A tryptophan on one strand of the target, a NosD domain-containing protein from Pseudomonadota, is the landmark of this site: the starting nanobody gathers both framework and loop side chains around it. All structures and outcomes here are computed predictions, untested by experiment.

Target sequence: MLNNLFVDNGDGLELTRGAAFNLVANNLFTSTKANPEPSQGIEILWGNDNAVVGNKFENYSDGLQINWGKRNYIAYNELTNNSIGFNLTGDGNIFDSNKVHGNRVGVAIRSEKDANARTTLTKNLIWNNGKDIKRCEA

Starting nanobody: QVQLQESGGGLVQPGGSLRLSCAASGSLSGSYGAGWYRQAPGKQREPVAISKSSDDHRYAEPVKGRFTISRDNAQNKVYLQMNSLKPEDTAVYYCWLFEYREVTISWGQGTQVTVSS

A model of the two together, with the target as the first chain:
């Protein structure tokens, strides 16, 4: 998925179980409706070992959502004007050099207690969100 | 704060059925995601089913076609109907609920399901 425009695509592009070694690069994901609940630019649902690089995600409930996806590389993306920029659970995912700003919550981490739910954040710029990083367990 | 209580687990023969229930107490004031997670003896916890909304449900491959997640919004309950049960479905089943407005996730304490001759 290279150099595409995704508009009002509901649950977004889905990377499900068996979706591995995909490159999703340089796309614009945008919603013309303000933050529909739920909506996602990309959903990684049990998808493993994928790369999501250089995309822009705007006006969703979640810019990028991971539900138990593992070892995905998420880099050089811009997430803005979402309710939640990154909405995460899953083991071994790497978030590198992303710009996350102007969201109600920048990064939401849903499952810190799962032994496999380790998230690596490196070189990201996370600013001007209602809350930059939130751990979601009450 | 939402608190979750699972029920409906038990002992059942292979091929049998069970219906798990997850009751949410407290105030639910907006959209939520919900789901079921299981942990078998000696294994790591794994997701089973996700209800992203009342009309959008997703399933792990081992249970697809056999398990059905559903909601009762009037009673604030989430269900997992488990049909054609197999010994490999033996696990403690946990429900979870994610509130979009609060950006919070809640977990239940679990209910045991045992599938054995």
């Amino acid at each position: 998925m290279l150099n595409n425009l995704f508009v009002d695509n509901g649950d977004g592009l889905e990377l499900t179980r068996g979706a591995a070694f995909n490159l999703v690069a340089n796309n614009l994901f945008t919603s013309t409706k303000a933050n529909p609940e739920p909506s996602q630019g990309i959903e990684i649902l049990w998808g493993n070992d994928n790369a999501v690089v250089g995309n822009k995600f705007e006006n969703y409930s979640d810019g990028l959502q991971i539900n138990w996806g593992k070892r995905n590389y998420i880099a050089y993306n811009e997430l803005t004007n979402n309710s939640i920029g990154f909405n995460l659970t899953g083991d071994g995912n790497i978030f590198d050099s992303n710009k996350v700003h102007g969201n109600r919550v920048g990064v939401a981490i849903r499952s810190e207690k799962d032994a496999n739910a380790r998230t690596t954040l490196t070189k990201n710029l996370i600013w001007n969100n209602g809350k930059d990083i939130k751990r979601c367990e009450a | 704060q939402v608190q979750l209580q699972e029920s409906g687990g038990g002992l059942v023969q292979p091929g049998g059925s069970l219906r798990l229930s997850c009751a949410a107490s407290g105030s639910l004031s907006g959209s939520y995601g919900a789901g079921w997670y299981r942990q078998a003896p000696g294994k790591q916890r794994e997701p089973v089913a996700i209800s992203k909304s009342s009309d959008d449900h997703r399933y792990a491959e081992p249970v697809k076609g056999r398990f059905t997640i559903s909601r009762d919004n009037a009673q604030n309950k989430v269900y997992l109907q488990m049909n054609s049960l197999k010994p490999e479905d033996t696990a403690v089943y946990y429900c979870w609920l994610f509130e979009y407005r609060e950006v919070t996730i809640s977990w239940g304490q679990g209910t045991q399901v045992t599938v054995s001759s």

Numbering runs sequentially along each chain, making that tryptophan target Trp68. Every substitution is in the binder, and each variant is built on and compared with the reference, the best design so far.

## Y100S

Binder Tyr100, in CDR3, rests against target Pro38 and makes a backbone hydrogen bond to target Arg104. Predicted affinity after Y100S stands far below that of the reference. The variant cannot be placed reliably on the target, which suggests that serine is too small to replace the ring's packing.

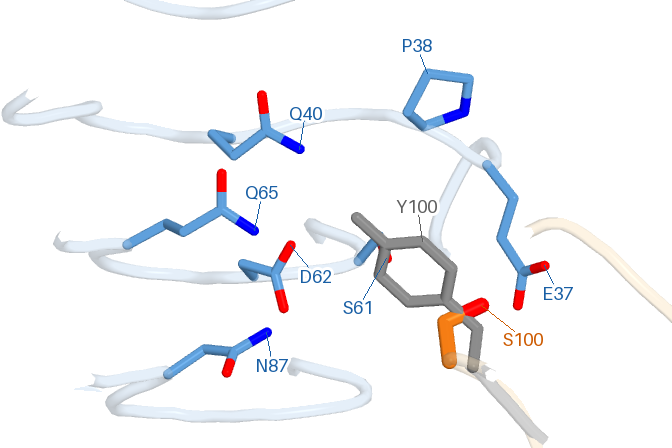
Y100S near target Pro38, Asp62 and Gln65, with the old side chain gray, the new one orange and target residues blue. These views use one predicted model apiece and draw its polar contacts as dashes; a bond that most other predictions lack is treated as absent in the text.

## V103I

Binder Val103, in CDR3, nestles against target Ile84, Val105 and Lys134. The computed call on V103I is strongly unfavorable. No dependable pose emerges, so this largely hydrophobic niche may lack room for even one more carbon.

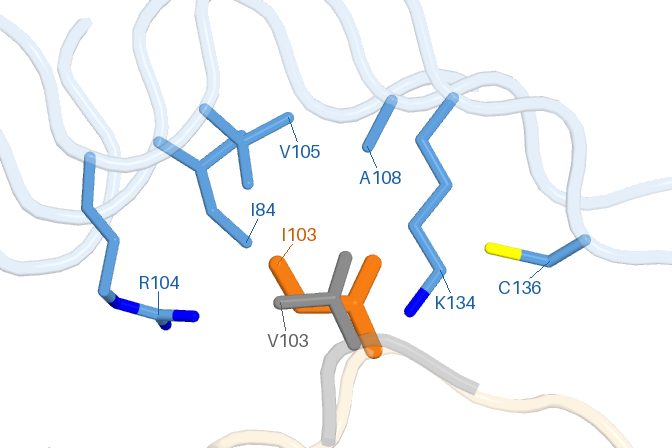
V103I among target Ile84, Val105 and Lys134.

## I50F

In CDR2, binder Ile50 lies against target Asn67 and Trp68. The I50F variant is modelled as a worse binder than the reference. Its placement is uncertain, perhaps because a rigid ring fits poorly in the space isoleucine occupies.

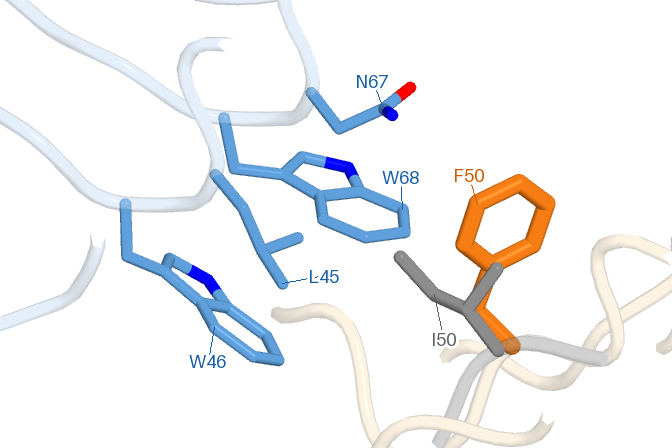
I50F beside target Trp46, Asn67 and Trp68.

## I105M

Binder Ile105, in CDR3, contacts target Arg110, Cys136 and Glu137, pairing its backbone with that of Cys136. The thing to know about I105M is that it strengthens the predicted interaction, so it enters the reference. Methionine keeps those contacts, and binder Tyr100 gains a hydrogen bond to target Asp62. A flexible, unbranched chain may let the loop settle better.

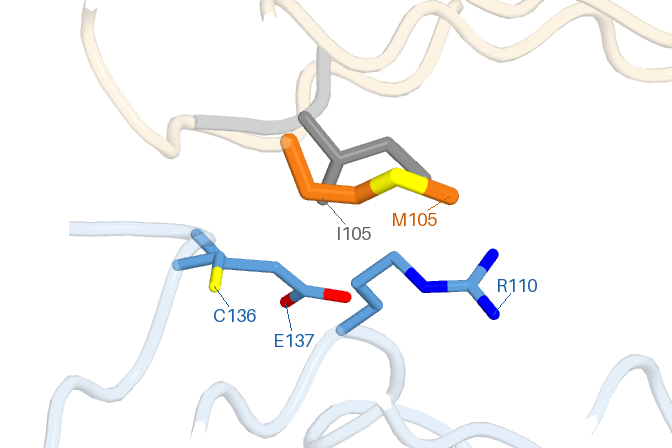
I105M against target Arg110, Cys136 and Glu137.

## E102D

Binder Glu102, in CDR3, only grazes target Lys134. With E102D, binding is expected to be tighter, and the substitution is carried forward. Aspartate is just as peripheral, but binder Tyr100 now presses on target Asp62 and Ile84, and binder Gln1 on target Ala138. Since the charge is unchanged, the shorter chain probably acts through loop shape.

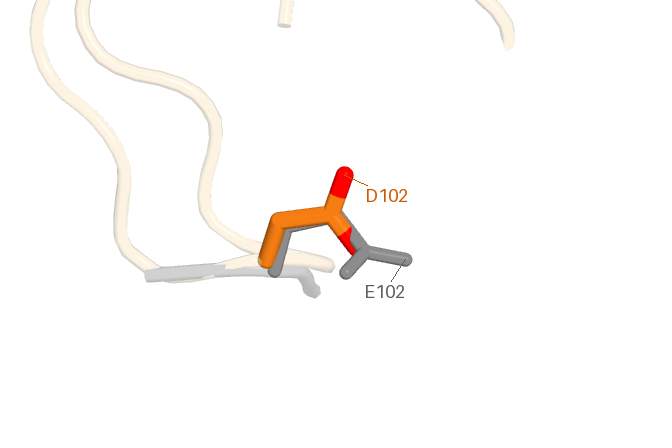
E102D, with no target residue close enough to draw.

## S53G

Binder Ser53, in CDR2, leans on target Pro38. The predicted effect of S53G on binding is negative. Glycine gives up that contact, binder Ile50 loses target Trp46 and Asn67, and binder Tyr100 loses its packing against target Asp62. Extra backbone freedom may loosen the wider fit.

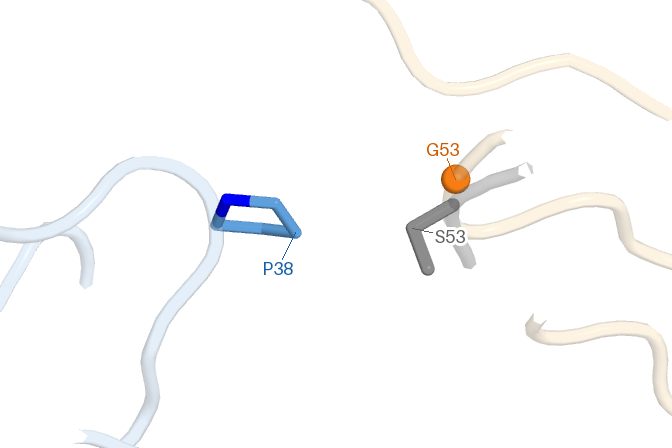
S53G next to target Pro38.

## S54N

Binder Ser54, also in CDR2, has no lasting contact with the target. Computed affinity after S54N falls below that of the reference. Asparagine finds no partner either, while packing is lost between binder Tyr100 and target Asp62 and Ile84, and between binder Trp107 and target Trp68. Local contacts do not explain these losses.

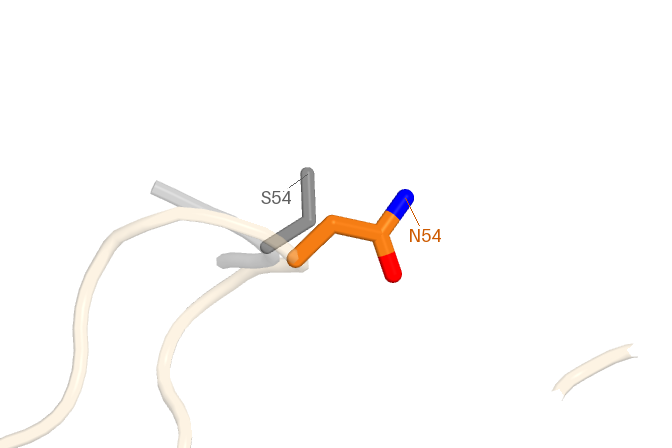
S54N, with no target residue near enough to show.

## R101L

In the current reference, binder Arg101 of CDR3 merely brushes target Arg104. R101L is judged strongly unfavorable for predicted binding. Leucine makes a backbone hydrogen bond to Arg104, so the contacts leave the drop unexplained.

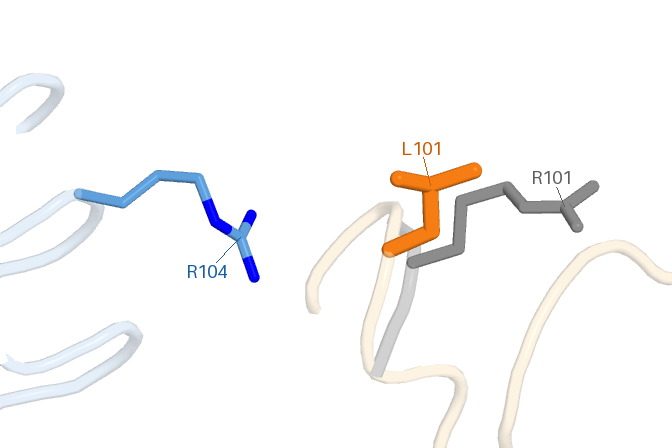
R101L beside target Arg104.

## R58W

Binder Arg58, in CDR2, forms a salt bridge with target Glu14 and lies along target Leu45. R58W gives a far worse predicted binder than the reference. No trustworthy pose is found, possibly because the broad indole cannot fit where a slender, flexible chain does.

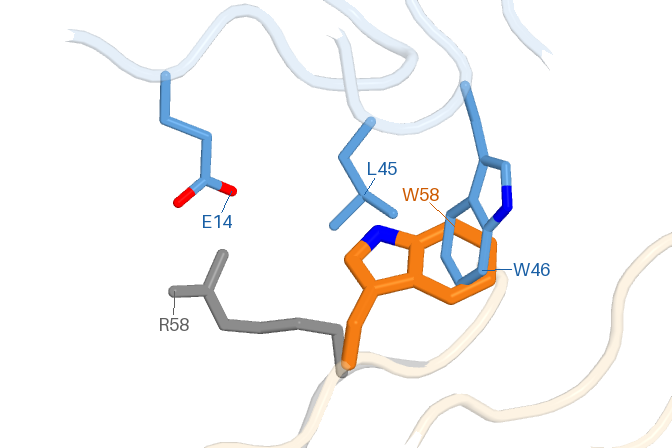
R58W laid onto the earlier design's pose, near target Glu14, Leu45 and Trp46.

## Y59W

Binder Tyr59, in CDR2, makes glancing contact with target Trp46. The point about Y59W is that it weakens the modelled interaction. The larger ring gains no firmer hold, and binder Trp107 loses target Trp68, hinting at an indirect shift in the fit.

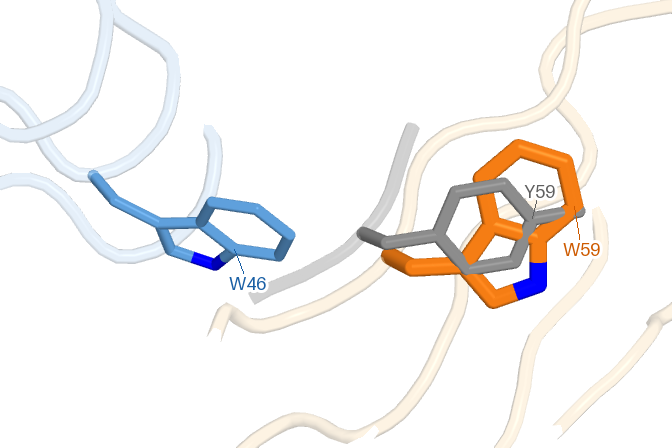
Y59W near target Trp46.

## R58I

R58I replaces binder Arg58, the partner of target Glu14 and Leu45, with a branched hydrophobic residue. Binding is expected to be much looser. Isoleucine touches target Leu45 and Trp46 but cannot form the salt bridge. Binder Lys52 gains a bridge to target Asp11, while binder Tyr100 loses target Asp62. A wholly nonpolar side chain may suit this acidic neighborhood poorly.

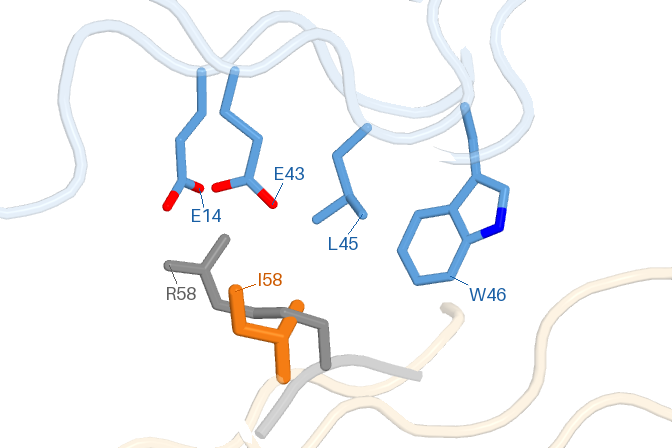
R58I among target Glu14, Glu43, Leu45 and Trp46.

## T104F

Binder Thr104, in CDR3, scarcely reaches target Cys136. The computed effect of T104F is strongly negative. Phenylalanine settles against target Glu137 and Ala138, and binder Gln1 loses its contact with Ala138. The contacts do not account for so large a penalty, but they show that new packing need not help.

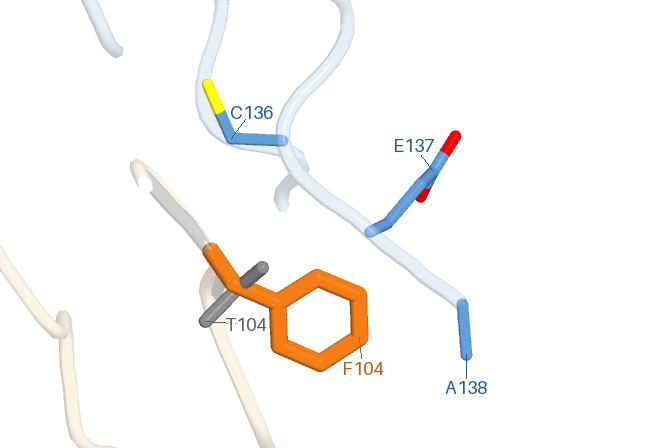
T104F by target Cys136, Glu137 and Ala138.

## W96I

Binder Trp96, at the base of CDR3, meets target Trp68. Predicted affinity after W96I sits far below that of the reference. Isoleucine makes no stable contact, and packing also disappears between binder Ile50 and target Trp46 and Asn67, and between binder Ser31 and target Glu37. The large ring probably braces the surrounding interface.

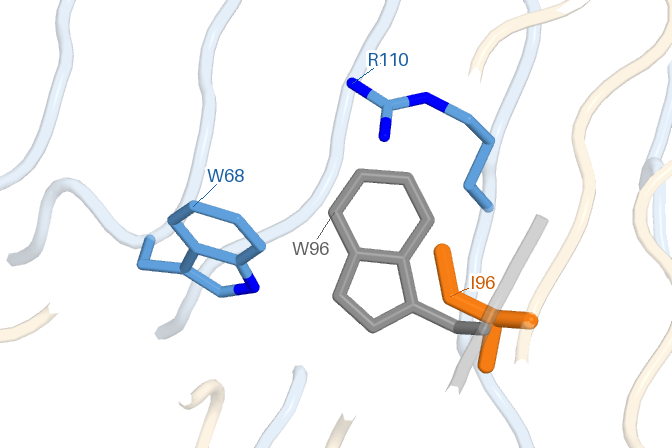
W96I near target Trp68 and Arg110.

## V103E

V103E puts a charge where binder Val103 meets target Ile84, Val105 and Lys134. The prediction is strongly unfavorable, and the variant finds no reliable pose. Burying a carboxylate is likely costly despite the nearby lysine, and since isoleucine also fares badly, size seems to matter too.

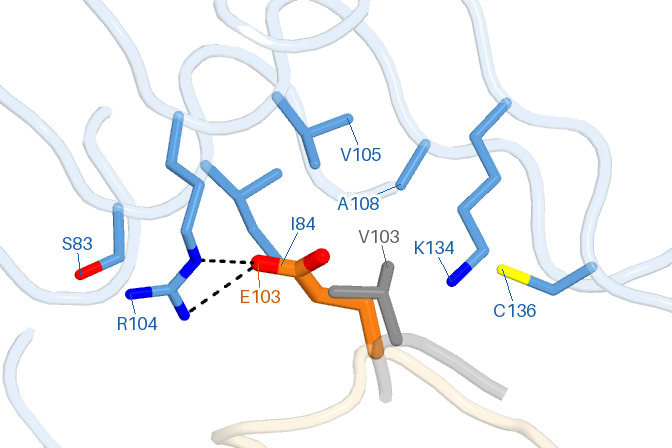
V103E among target Ile84, Val105 and Lys134.

## Y100R

Binder Tyr100 now contacts target Glu37, Pro38, Asp62 and Ile84, with hydrogen bonds to Asp62, Gln65 and, through the backbone, Arg104. The Y100R variant is modelled as a far worse binder. Arginine forms salt bridges with target Glu37 and Asp62 but loses the ring's packing. Together with Y100S, this suggests that aromatic shape counts for more here than complementary charge.

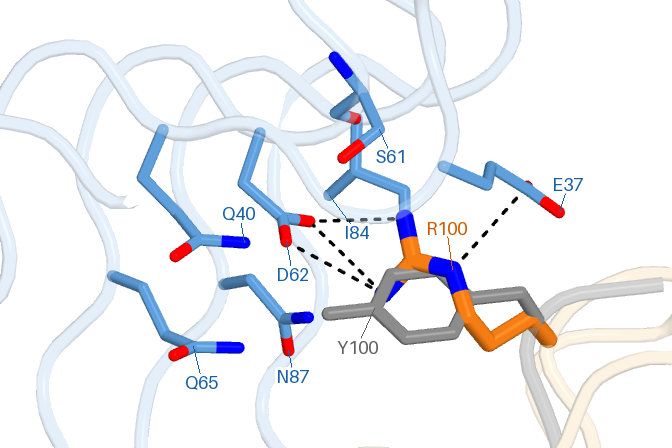
Y100R among target Glu37, Ser61, Asp62 and Ile84.

## G33E

Binder Gly33, in CDR1, has no persistent target contact. What matters about G33E is that it strengthens the predicted interaction, and it joins the reference. Glutamate hydrogen-bonds to target Gln65 and Asn67 and forms a salt bridge with target Arg110. These gains apparently outweigh the like charge of nearby target Asp62 and the loss of binder Gln1's contact with target Ala138.

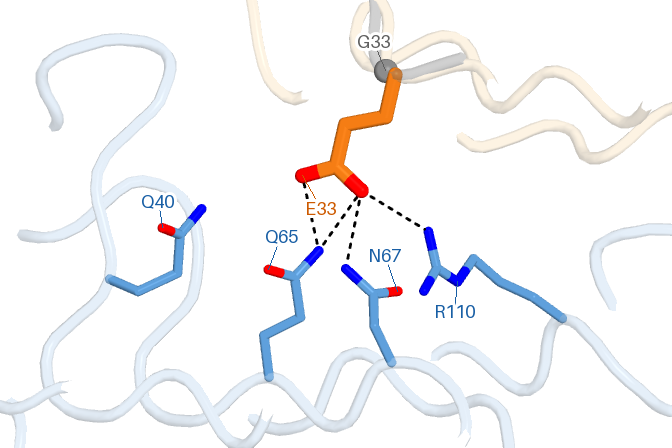
G33E near target Gln65, Asn67 and Arg110.

## M105E

Binder Met105 lies against target Trp68, Arg110, Cys136 and Glu137. With M105E, expected binding is much looser. Glutamate adds hydrogen bonds to the backbone of target Ser111 and Ala138 but loses Trp68 and Glu137, and binder Glu33 loses its bridge to target Arg110. The two glutamates may compete for that arginine, in a spot better served by nonpolar packing.

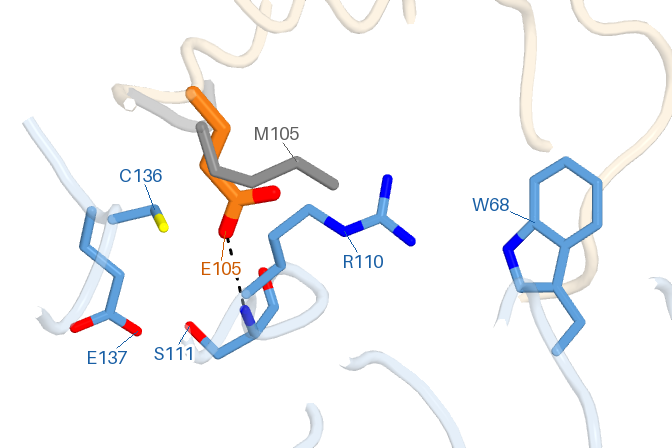
M105E among target Trp68, Arg110, Ser111 and Cys136.

## R58H

Binder Arg58 now bridges to target Glu14 and Glu43 and rests on target Leu45 and Trp46. The predicted effect of R58H is about neutral, and the reference keeps arginine. Histidine retains only Leu45, while binder Pro47 and Ile50 gain target Trp68 and binder Glu61 loses its bridge to target Arg17. The salt bridges thus look dispensable in this background. A compact polar residue may fit better than tryptophan or isoleucine, though those variants lack G33E.

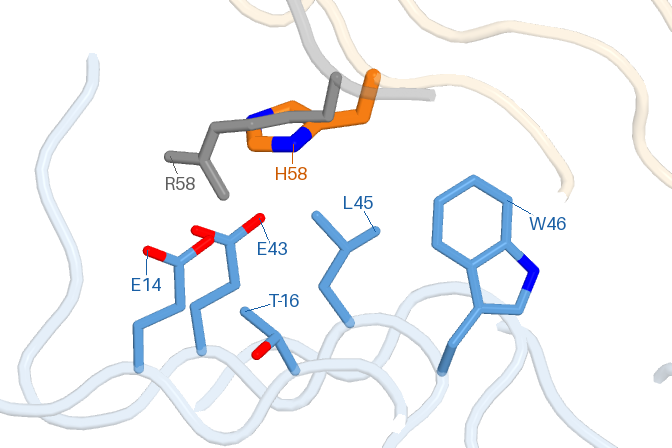
R58H among target Glu14, Glu43, Leu45 and Trp46.

## The final design

The best design is G33E/E102D/I105M, predicted to bind far better than the starting nanobody.

Final sequence: QVQLQESGGGLVQPGGSLRLSCAASGSLSGSYEAGWYRQAPGKQREPVAISKSSDDHRYAEPVKGRFTISRDNAQNKVYLQMNSLKPEDTAVYYCWLFEYRDVTMSWGQGTQVTVSS

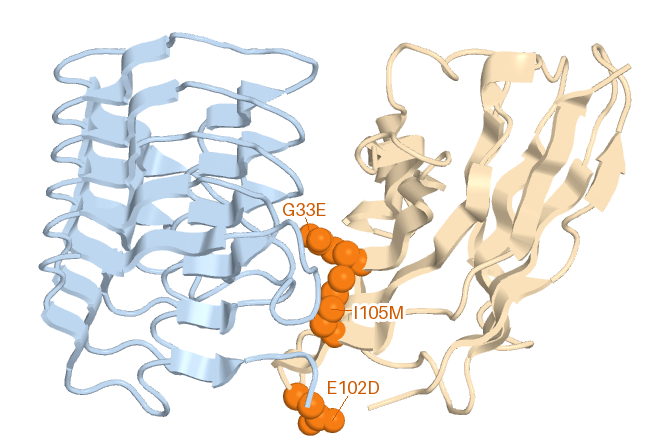
The whole final complex, with the target pale blue, the binder pale orange and the G33E/E102D/I105M side chains as orange spheres.

## What this target wants

The predictions favor a closely fitted CDR3. That means tryptophan at binder position 96 against target Trp68, tyrosine at 100 among target Pro38, Asp62 and Ile84, a small hydrophobic valine at 103, and flexible, nonpolar methionine at 105 beside target Arg110 and Cys136. Arginine at 101, aspartate at 102 and threonine at 104 are also preferred over the alternatives tried, despite little direct contact.

Outside CDR3, they favor glutamate at binder position 33, reaching target Gln65, Asn67 and Arg110, along with isoleucine at 50, serine at 53, and arginine or histidine at 58 beside target Leu45.

They argue against removing the binder's rings at 96 and 100, enlarging 50, 54, 59, 103 or 104, placing glutamate at 103 or 105, and putting a hydrophobic residue at 58. A new salt bridge or hydrogen bond appears to be a poor trade when it costs the existing CDR3 packing.